Researcher: This site on the transcription attenuation protein MtrB, from Bacillota, is mostly beta strand, with greasy side chains, charged ones and backbone groups close together. A nanobody has to displace water there without leaving polar atoms unpaired.

The target sequence is: MDEYIVVKALENGVNIIGLTSGKDTKFHHTEKLDKGEVFLAQFTDVTTAIKINGAAEIYTKHGKLMSDAR

The starting nanobody is: QVQLVESGGGLVQAGGSLRLSCAASGRLSGINILGWFRQAPGKEREFVAAIYRIIPIAYYADSVKGRFTISRDNAKNTVYLQMNSLKPEDTAVYYCAASNTLKLNDFRLENVDYWGQGTQVTVSS

Co-folded model of the target and the binder:
């Protein structure tokens, strides 16, 4: 368990999407968070990229990031 | 197999403070969330506070927000509950708990994988 992010939703309906990134990027699962919910998302051999749809705080080992809402 | 051992409980007067400790040992790699529940006599065991094992992001029950602080010492695999401004209604057995669940807000009775033995906290008026 080497790589992860933690996502805190700032609005209802934030989606966390696990992807296998490569020549043909493949979508394989999602998690839905409502406002205030917090999720630990792990990178794996299958989940090599994570896409976040919605306003959220994103905590990484390198620091805090923000995603933007529409 | 994970073992959780609580300490630091005792008798304290209202307005006082206590710090509980929970030492975790064993196969910790599958444990994502550590935290505390409490149970007063005749009541259901209730959530108090939770924290991720690998990053210090925490979640609190409304009844303890602003008074209790959960923290951790990664090097010691130990989680702490600092309880300030204690009230008689905080009197309970406090249980350390561990879970492999990924969503912090899913740290509930039904999702707990390991429990400690409990430590008594008694707050007198």
């Amino acid at each position: 368990m080497d790589e992860y992010i933690v996502v805190k939703a700032l609005e209802n309906g934030v989606n966390i999407i696990g992807l296998t990134s490569g020549k043909d990027t493949k979508f394989h699962h999602t998690e839905k968070l409502d406002k205030g919910e917090v999720f630990l998302a792990q990178f794996t051999d299958v989940t090599t990229a994570i896409k976040i749809n919605g306003a959220a705080e994103i905590y990484t080992k390198h620091g805090k990031l923000m995603s933007d809402a529409r | 197999q994970v073992q959780l051992v609580e300490s630091g409980g005792g008798l304290v007067q209202a307005g006082g403070s206590l710090r509980l400790s929970c030492a975790a040992s064993g196969r910790l790699s599958g444990i994502n969330i550590l935290g505390w529940f409490r149970q007063a006599p005749g009541k259901e065991r209730e959530f108090v506070a939770a924290i991720y094992r690998i990053i210090p992001i925490a979640y609190y029950a409304d009844s303890v927000k602003g008074r209790f602080t959960i923290s951790r010492d990664n090097a010691k695999n130990t989680v702490y509950l600092q309880m300030n401004s204690l009230k008689p209604e905080d009197t309970a057995v406090y249980y350390c708990a561990a879970s492999n669940t990924l969503k912090l807000n899913d740290f509930r009775l039904e999702n707990v994988d390991y429990w400690g033995q409990g430590t008594q906290v008694t707050v007198s008026s």

Numbering is sequential along each chain, rather than by an antibody scheme. Where do the two meet?

Modeller: All structures and binding outcomes here are computational predictions, and none has been measured. In the binder's CDR2, Y52, I54, I55 and I57 cover the target's Y4, V6, V38, L40 and Y59. In CDR3, residues 102 to 105 run alongside the target strand from E37 to L40. This design is the baseline until a candidate improves on it.

Researcher: What do L102W, K103F and L104M do in CDR3?

Modeller: They are predicted to weaken binding. In the baseline, L102 and L104 pair their backbones with the target's L40 and V38, while K103 forms a salt bridge with its E37. The candidate has no reliable pose. Phenylalanine cannot keep that charge pairing, but the three edits cannot be judged separately.

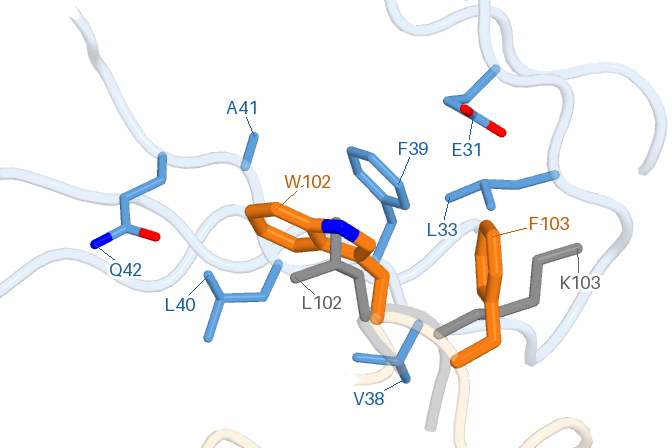
Binder edits K103F and L102W near the target's E31, L33, F39 and L40, with old side chains gray, new ones orange and target residues blue. Only one of the repeated predictions is pictured each time, with dashes for its possible hydrogen bonds; the description keeps to bonds found in a majority of the models.

Researcher: How about I55W and I57F in CDR2, with L102V?

Modeller: This candidate is predicted to bind far more weakly. Originally I55 rests on the target's Y4, I57 on its V6 and Y59, and L102 on its F39 and L40. The new placement is uncertain. Two large rings might crowd CDR2, or the shorter valine might lose reach.

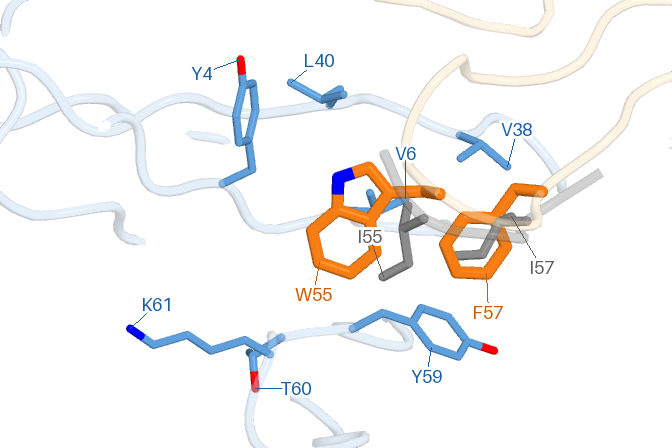
Binder edits I55W and I57F beside the target's Y4, V6 and Y59.

Researcher: And Y52G alone?

Modeller: That is expected to hurt greatly. The binder's Y52 lies across the target's V6, V38 and L40 and hydrogen bonds to the backbone of the last two. With glycine, no dependable pose emerges. Removing the ring and loosening the loop probably costs the interface a central support.

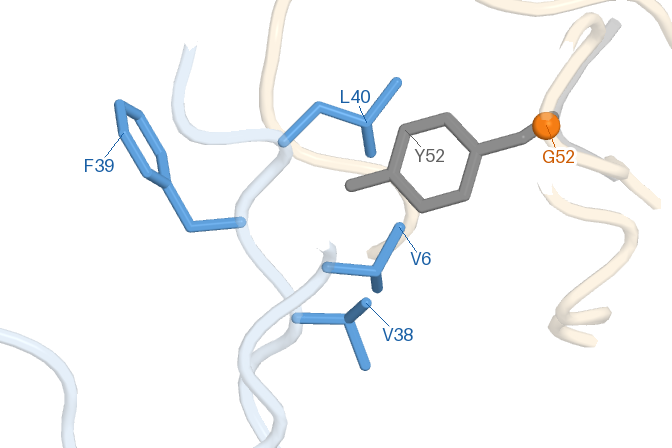
Binder edit Y52G facing the target's V6, V38 and L40.

Researcher: What about I55V, L102F, L104P and N105D together?

Modeller: Predicted binding weakens sharply. All four original residues touch the target, and their replacements cannot be placed with confidence. Proline lacks the backbone NH used in strand pairing, so it could disturb the link between position 104 and the target's V38, though it is only one suspect.

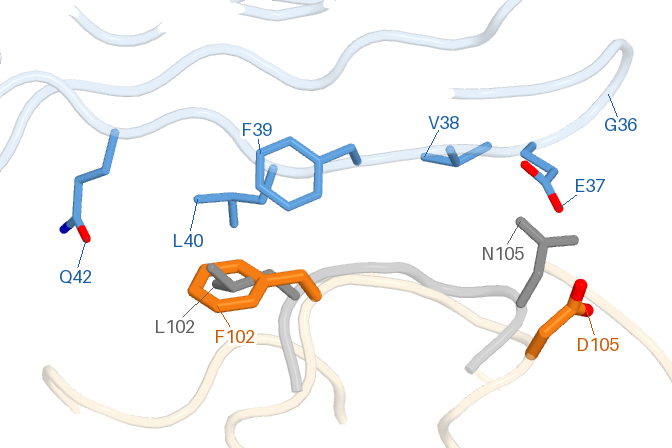
Binder edits L102F and N105D along the target's E37, V38, F39 and L40.

Researcher: Does S29T in CDR1 matter?

Modeller: Predicted binding is essentially unchanged, and the baseline keeps S29. Neither serine nor threonine makes steady contact with the target, so the added methyl group seems to have nothing to engage.

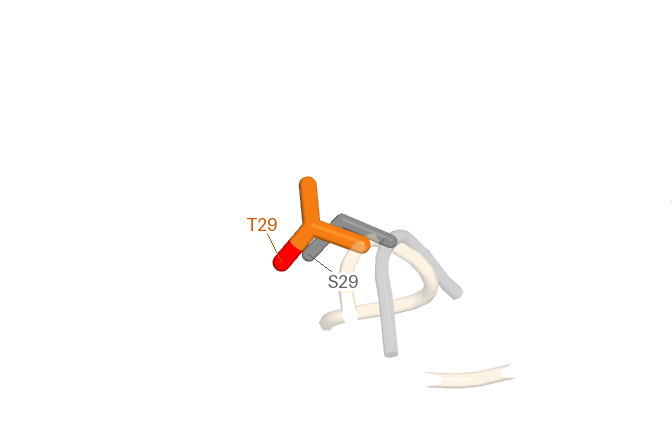
Binder edit S29T, with no target residue close enough to draw.

Researcher: Take Y52D with L102F and L104F.

Modeller: These edits are expected to hurt badly. The original tyrosine and leucines cover the target's V6, V38, F39 and L40, whereas the candidate finds no convincing fit. Aspartate would bring a charge to a greasy patch, a likely penalty, although the two phenylalanines may contribute.

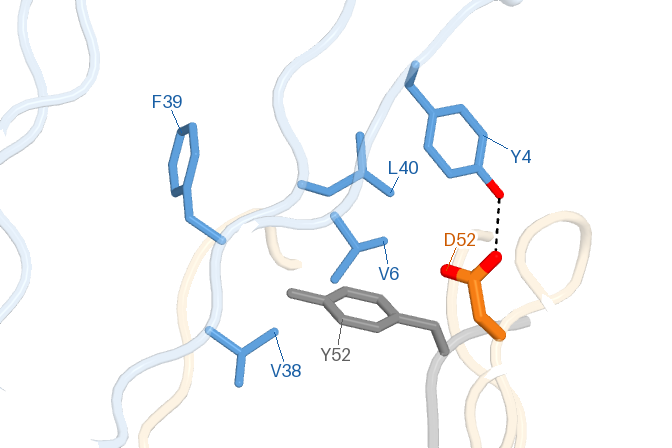
Binder edit Y52D near the target's V6, V38 and L40.

Researcher: What happens with Y52R, I54R, L102Q and L104T?

Modeller: Much weaker binding is predicted. Four residues that lie against nonpolar target surface, including I54 on the target's Y4 and L40, become polar or charged at once. The pose is unresolved, and losing so much hydrophobic cover is a plausible cause.

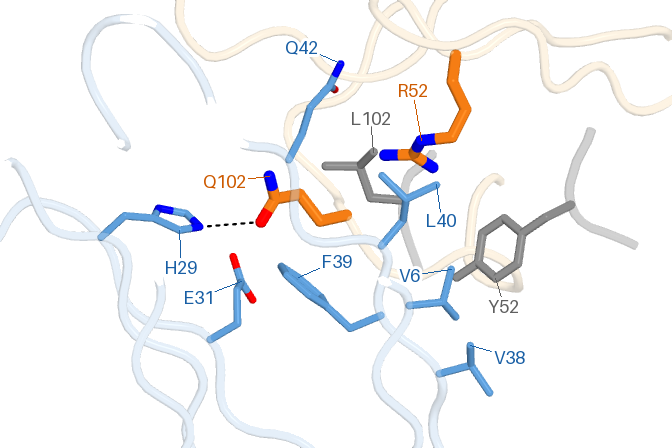
Binder edits L102Q and Y52R around the target's V6, V38, F39, L40 and Q42.

Researcher: And N105D by itself?

Modeller: It is predicted to weaken binding severely. The binder's N105 sits against the target's E37 and hydrogen bonds to the backbone of its V38. Aspartate has nearly the same shape, yet gives no trustworthy pose. I infer that its negative charge repels E37, and it also lacks the amide's hydrogen bond donor.

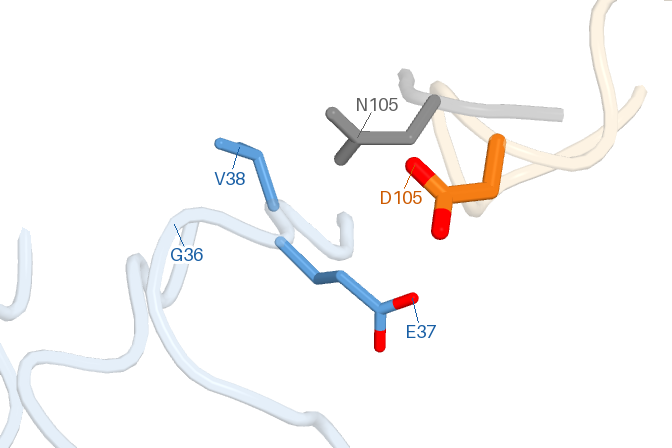
Binder edit N105D beside the target's E37 and V38.

Researcher: How do Y52R, I54A, K103F and L104F fare?

Modeller: The candidate is expected to bind much more weakly. It gives up the tyrosine over the target's V6, V38 and L40, trims the side chain touching its Y4, and removes the charge paired with its E37. Without a settled pose, I cannot tell which loss dominates.

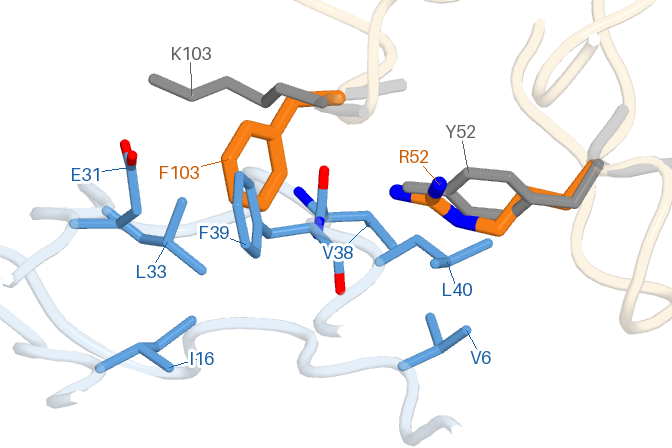
Binder edits K103F and Y52R, laid onto the earlier design's pose, near the target's V6, E31, L33, V38 and L40.

Researcher: What of Y52Q, I57V and L104Y?

Modeller: They are expected to hurt substantially. The original residues cover the target's V6, V38, L40 and Y59, and the new contacts cannot be read reliably. Glutamine can hydrogen bond but has no flat aromatic face, which may matter at position 52. This says little about I57V individually.

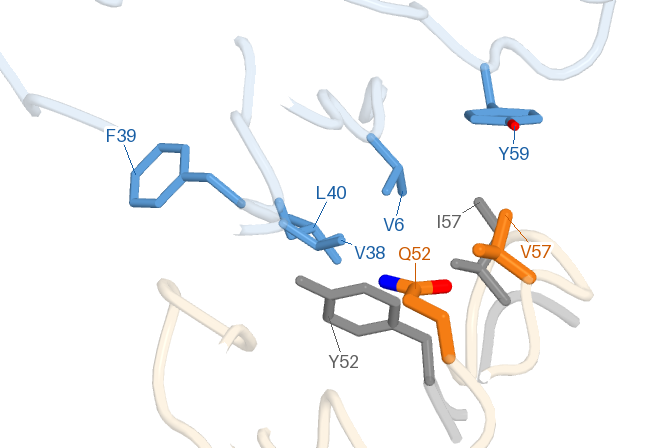
Binder edits Y52Q and I57V near the target's V6, V38, L40 and Y59.

Researcher: What does N105Q do?

Modeller: It is predicted to strengthen binding, so Q105 enters the baseline. Like asparagine, it lies against the target's E37 and hydrogen bonds to the backbone of its V38. Elsewhere, the binder's N32 now touches the target's L40. The extra methylene may let the neutral amide sit more comfortably, but the unchanged local contacts don't establish that.

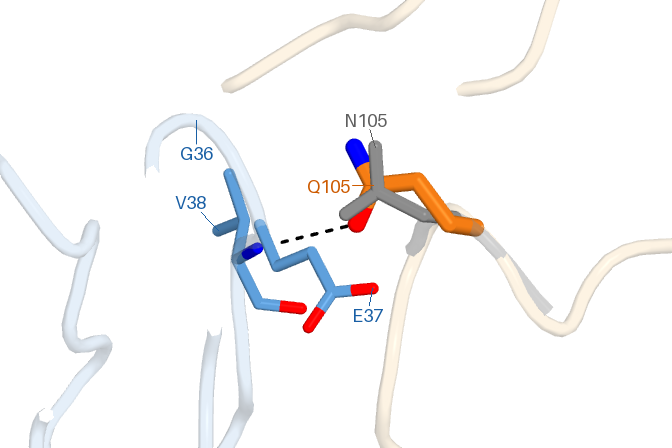
Binder edit N105Q beside the target's E37 and V38.

Researcher: On that baseline, what about N32H, I57V, L102R and K103R?

Modeller: This candidate is predicted to bind more tightly, and all four edits carry forward. H32 keeps the contact with the target's L40, and V57 those with its V6 and Y59. R102 gives up leucine's packing against L40 but retains the backbone pairing and the F39 contact, adding hydrogen bonds to the target's Q42 and L40 backbone. R103 leaves the target's L33, forms salt bridges with both E31 and E37, and hydrogen bonds to the K32 backbone.

Meanwhile, the binder's I55 spreads onto the target's I5, V6 and T60, while Y52 loses its hydrogen bond to L40 and I54 its contact there. Arginine's long stem and multiple donors plausibly suit this mixed surface, but no single edit can take the credit.

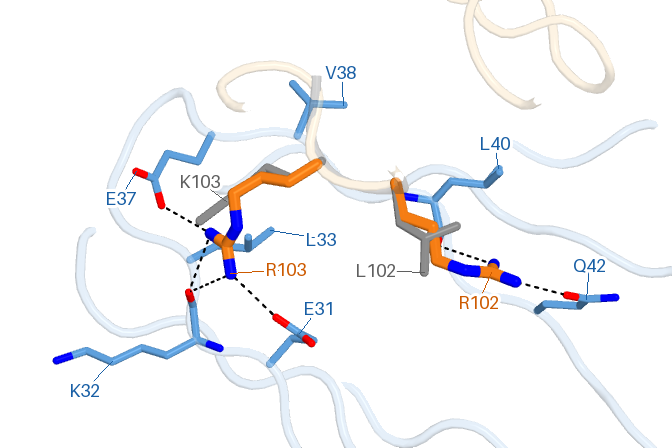
Binder edits K103R and L102R among the target's E31, K32, E37, L40 and Q42.

Researcher: How about the binder's Y59F, with R108K and L109P?

Modeller: Together they are expected to help, and they join the baseline. The binder's Y59 has no steady target contact, whereas F59 settles against the target's V38. Positions 108 and 109 make no lasting contact before or after. The binder's I55 trades the target's I5 for K61, R103 gains F39 but loses its bond to K32, and Y52 loses its hydrogen bond to V38. Dropping the hydroxyl may let the ring approach the valine, though the CDR3 edits could also act through loop shape.

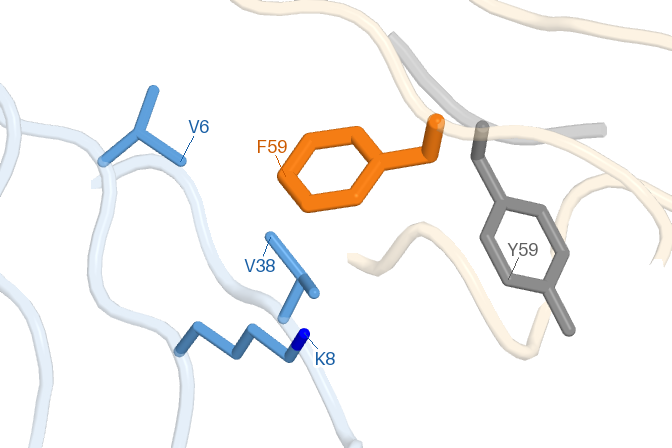
Binder edit Y59F near the target's V6, K8 and V38.

Researcher: What follows from Y52G, F59S and R102G?

Modeller: Binding is predicted to weaken dramatically, so the baseline stands. The edits strip two rings from the patch around the target's V38 and remove the arginine that now spans its F39, L40 and Q42. No credible pose remains. Y52G alone is very damaging in the starting design, so the cost of the other two is unclear.

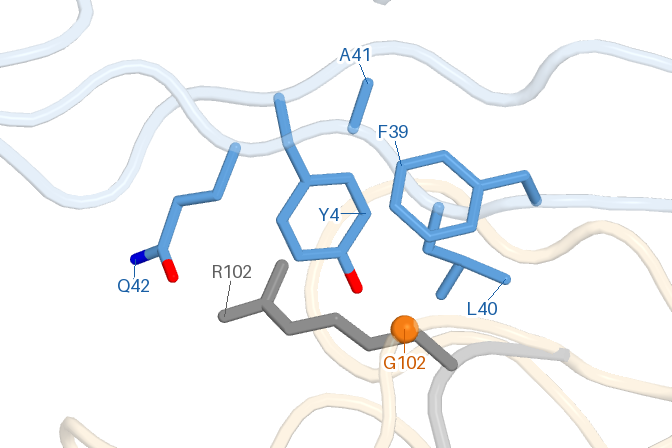
Binder edit R102G opposite the target's F39, L40 and Q42.

Researcher: And H32R in CDR1?

Modeller: Weaker binding is predicted, and H32 stays. Both side chains touch the target's L40, but with R32 present, the binder's R102 loses its packing on L40 and its hydrogen bond to Q42. R103 regains its bond to the target's K32 backbone, evidently without compensating. A second long, positive side chain near L40 may push R102 aside.

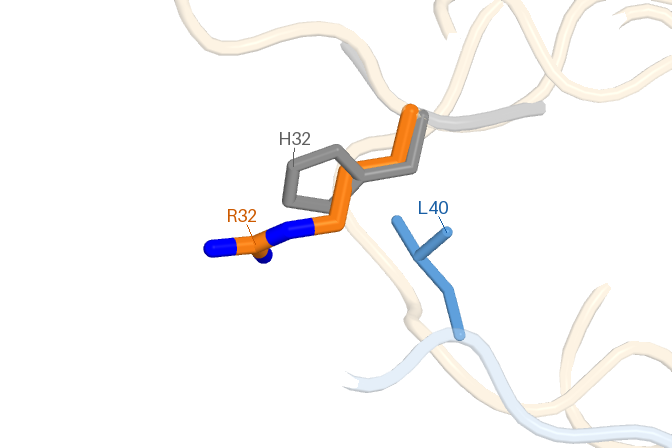
Binder edit H32R against the target's L40.

Researcher: What do I55Y, R102H, L104A and Q105I give?

Modeller: They are expected to hurt considerably. Y55 keeps isoleucine's contacts, adds the target's I5, and hydrogen bonds to the backbone of its Y4 and K61. The binder's H32 also reaches Y4, R103 recovers its K32 bond, and A104 still pairs with and touches V38. However, H102 loses the hydrogen bond to the target's Q42, I105 loses the one to V38 and only grazes E37, and the binder's F59 comes off V38. Those losses may outweigh the gains.

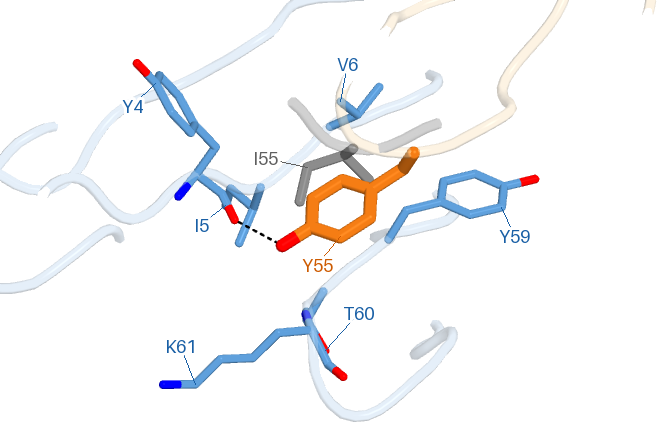
Binder edit I55Y among the target's Y4, I5, V6, Y59, T60 and K61.

Researcher: Which design comes out best overall?

Modeller: The baseline carrying N32H, I57V, Y59F, L102R, K103R, N105Q, R108K and L109P. It has a confidently modelled interface and is predicted to bind far more tightly than the start.

Its sequence is: QVQLVESGGGLVQAGGSLRLSCAASGRLSGIHILGWFRQAPGKEREFVAAIYRIIPVAFYADSVKGRFTISRDNAKNTVYLQMNSLKPEDTAVYYCAASNTRRLQDFKPENVDYWGQGTQVTVSS

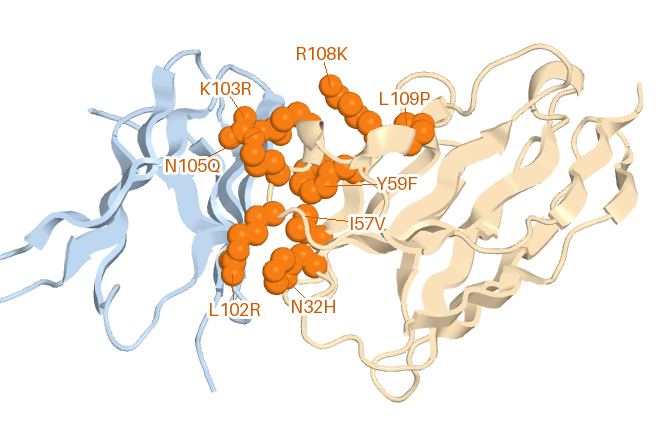
The final complex, with the target pale blue, the binder pale orange and side chains that differ from the start as orange spheres.

Researcher: So what does this target want from a binder?

Modeller: The predictions favor nonpolar cover over the target's Y4, V6, V38, L40 and Y59, supplied by the binder's Y52 and F59 rings and aliphatic I54, I55 and V57. They also favor a CDR3 whose backbone at 102 and 104 pairs with the target's L40 and V38, with leucine at 104. Long, positive side chains appear to suit 102 and 103, reaching the target's Q42 and E31, although that evidence comes from combined edits. Position 105 does best with a neutral amide, glutamine ahead of asparagine.

The clearest things to avoid are glycine at 52, aspartate at 105 beside the target's E37, and arginine in place of H32. Combined edits also caution against any other replacement of Y52, and against seeking new contacts at the expense of CDR3's hydrogen bonds.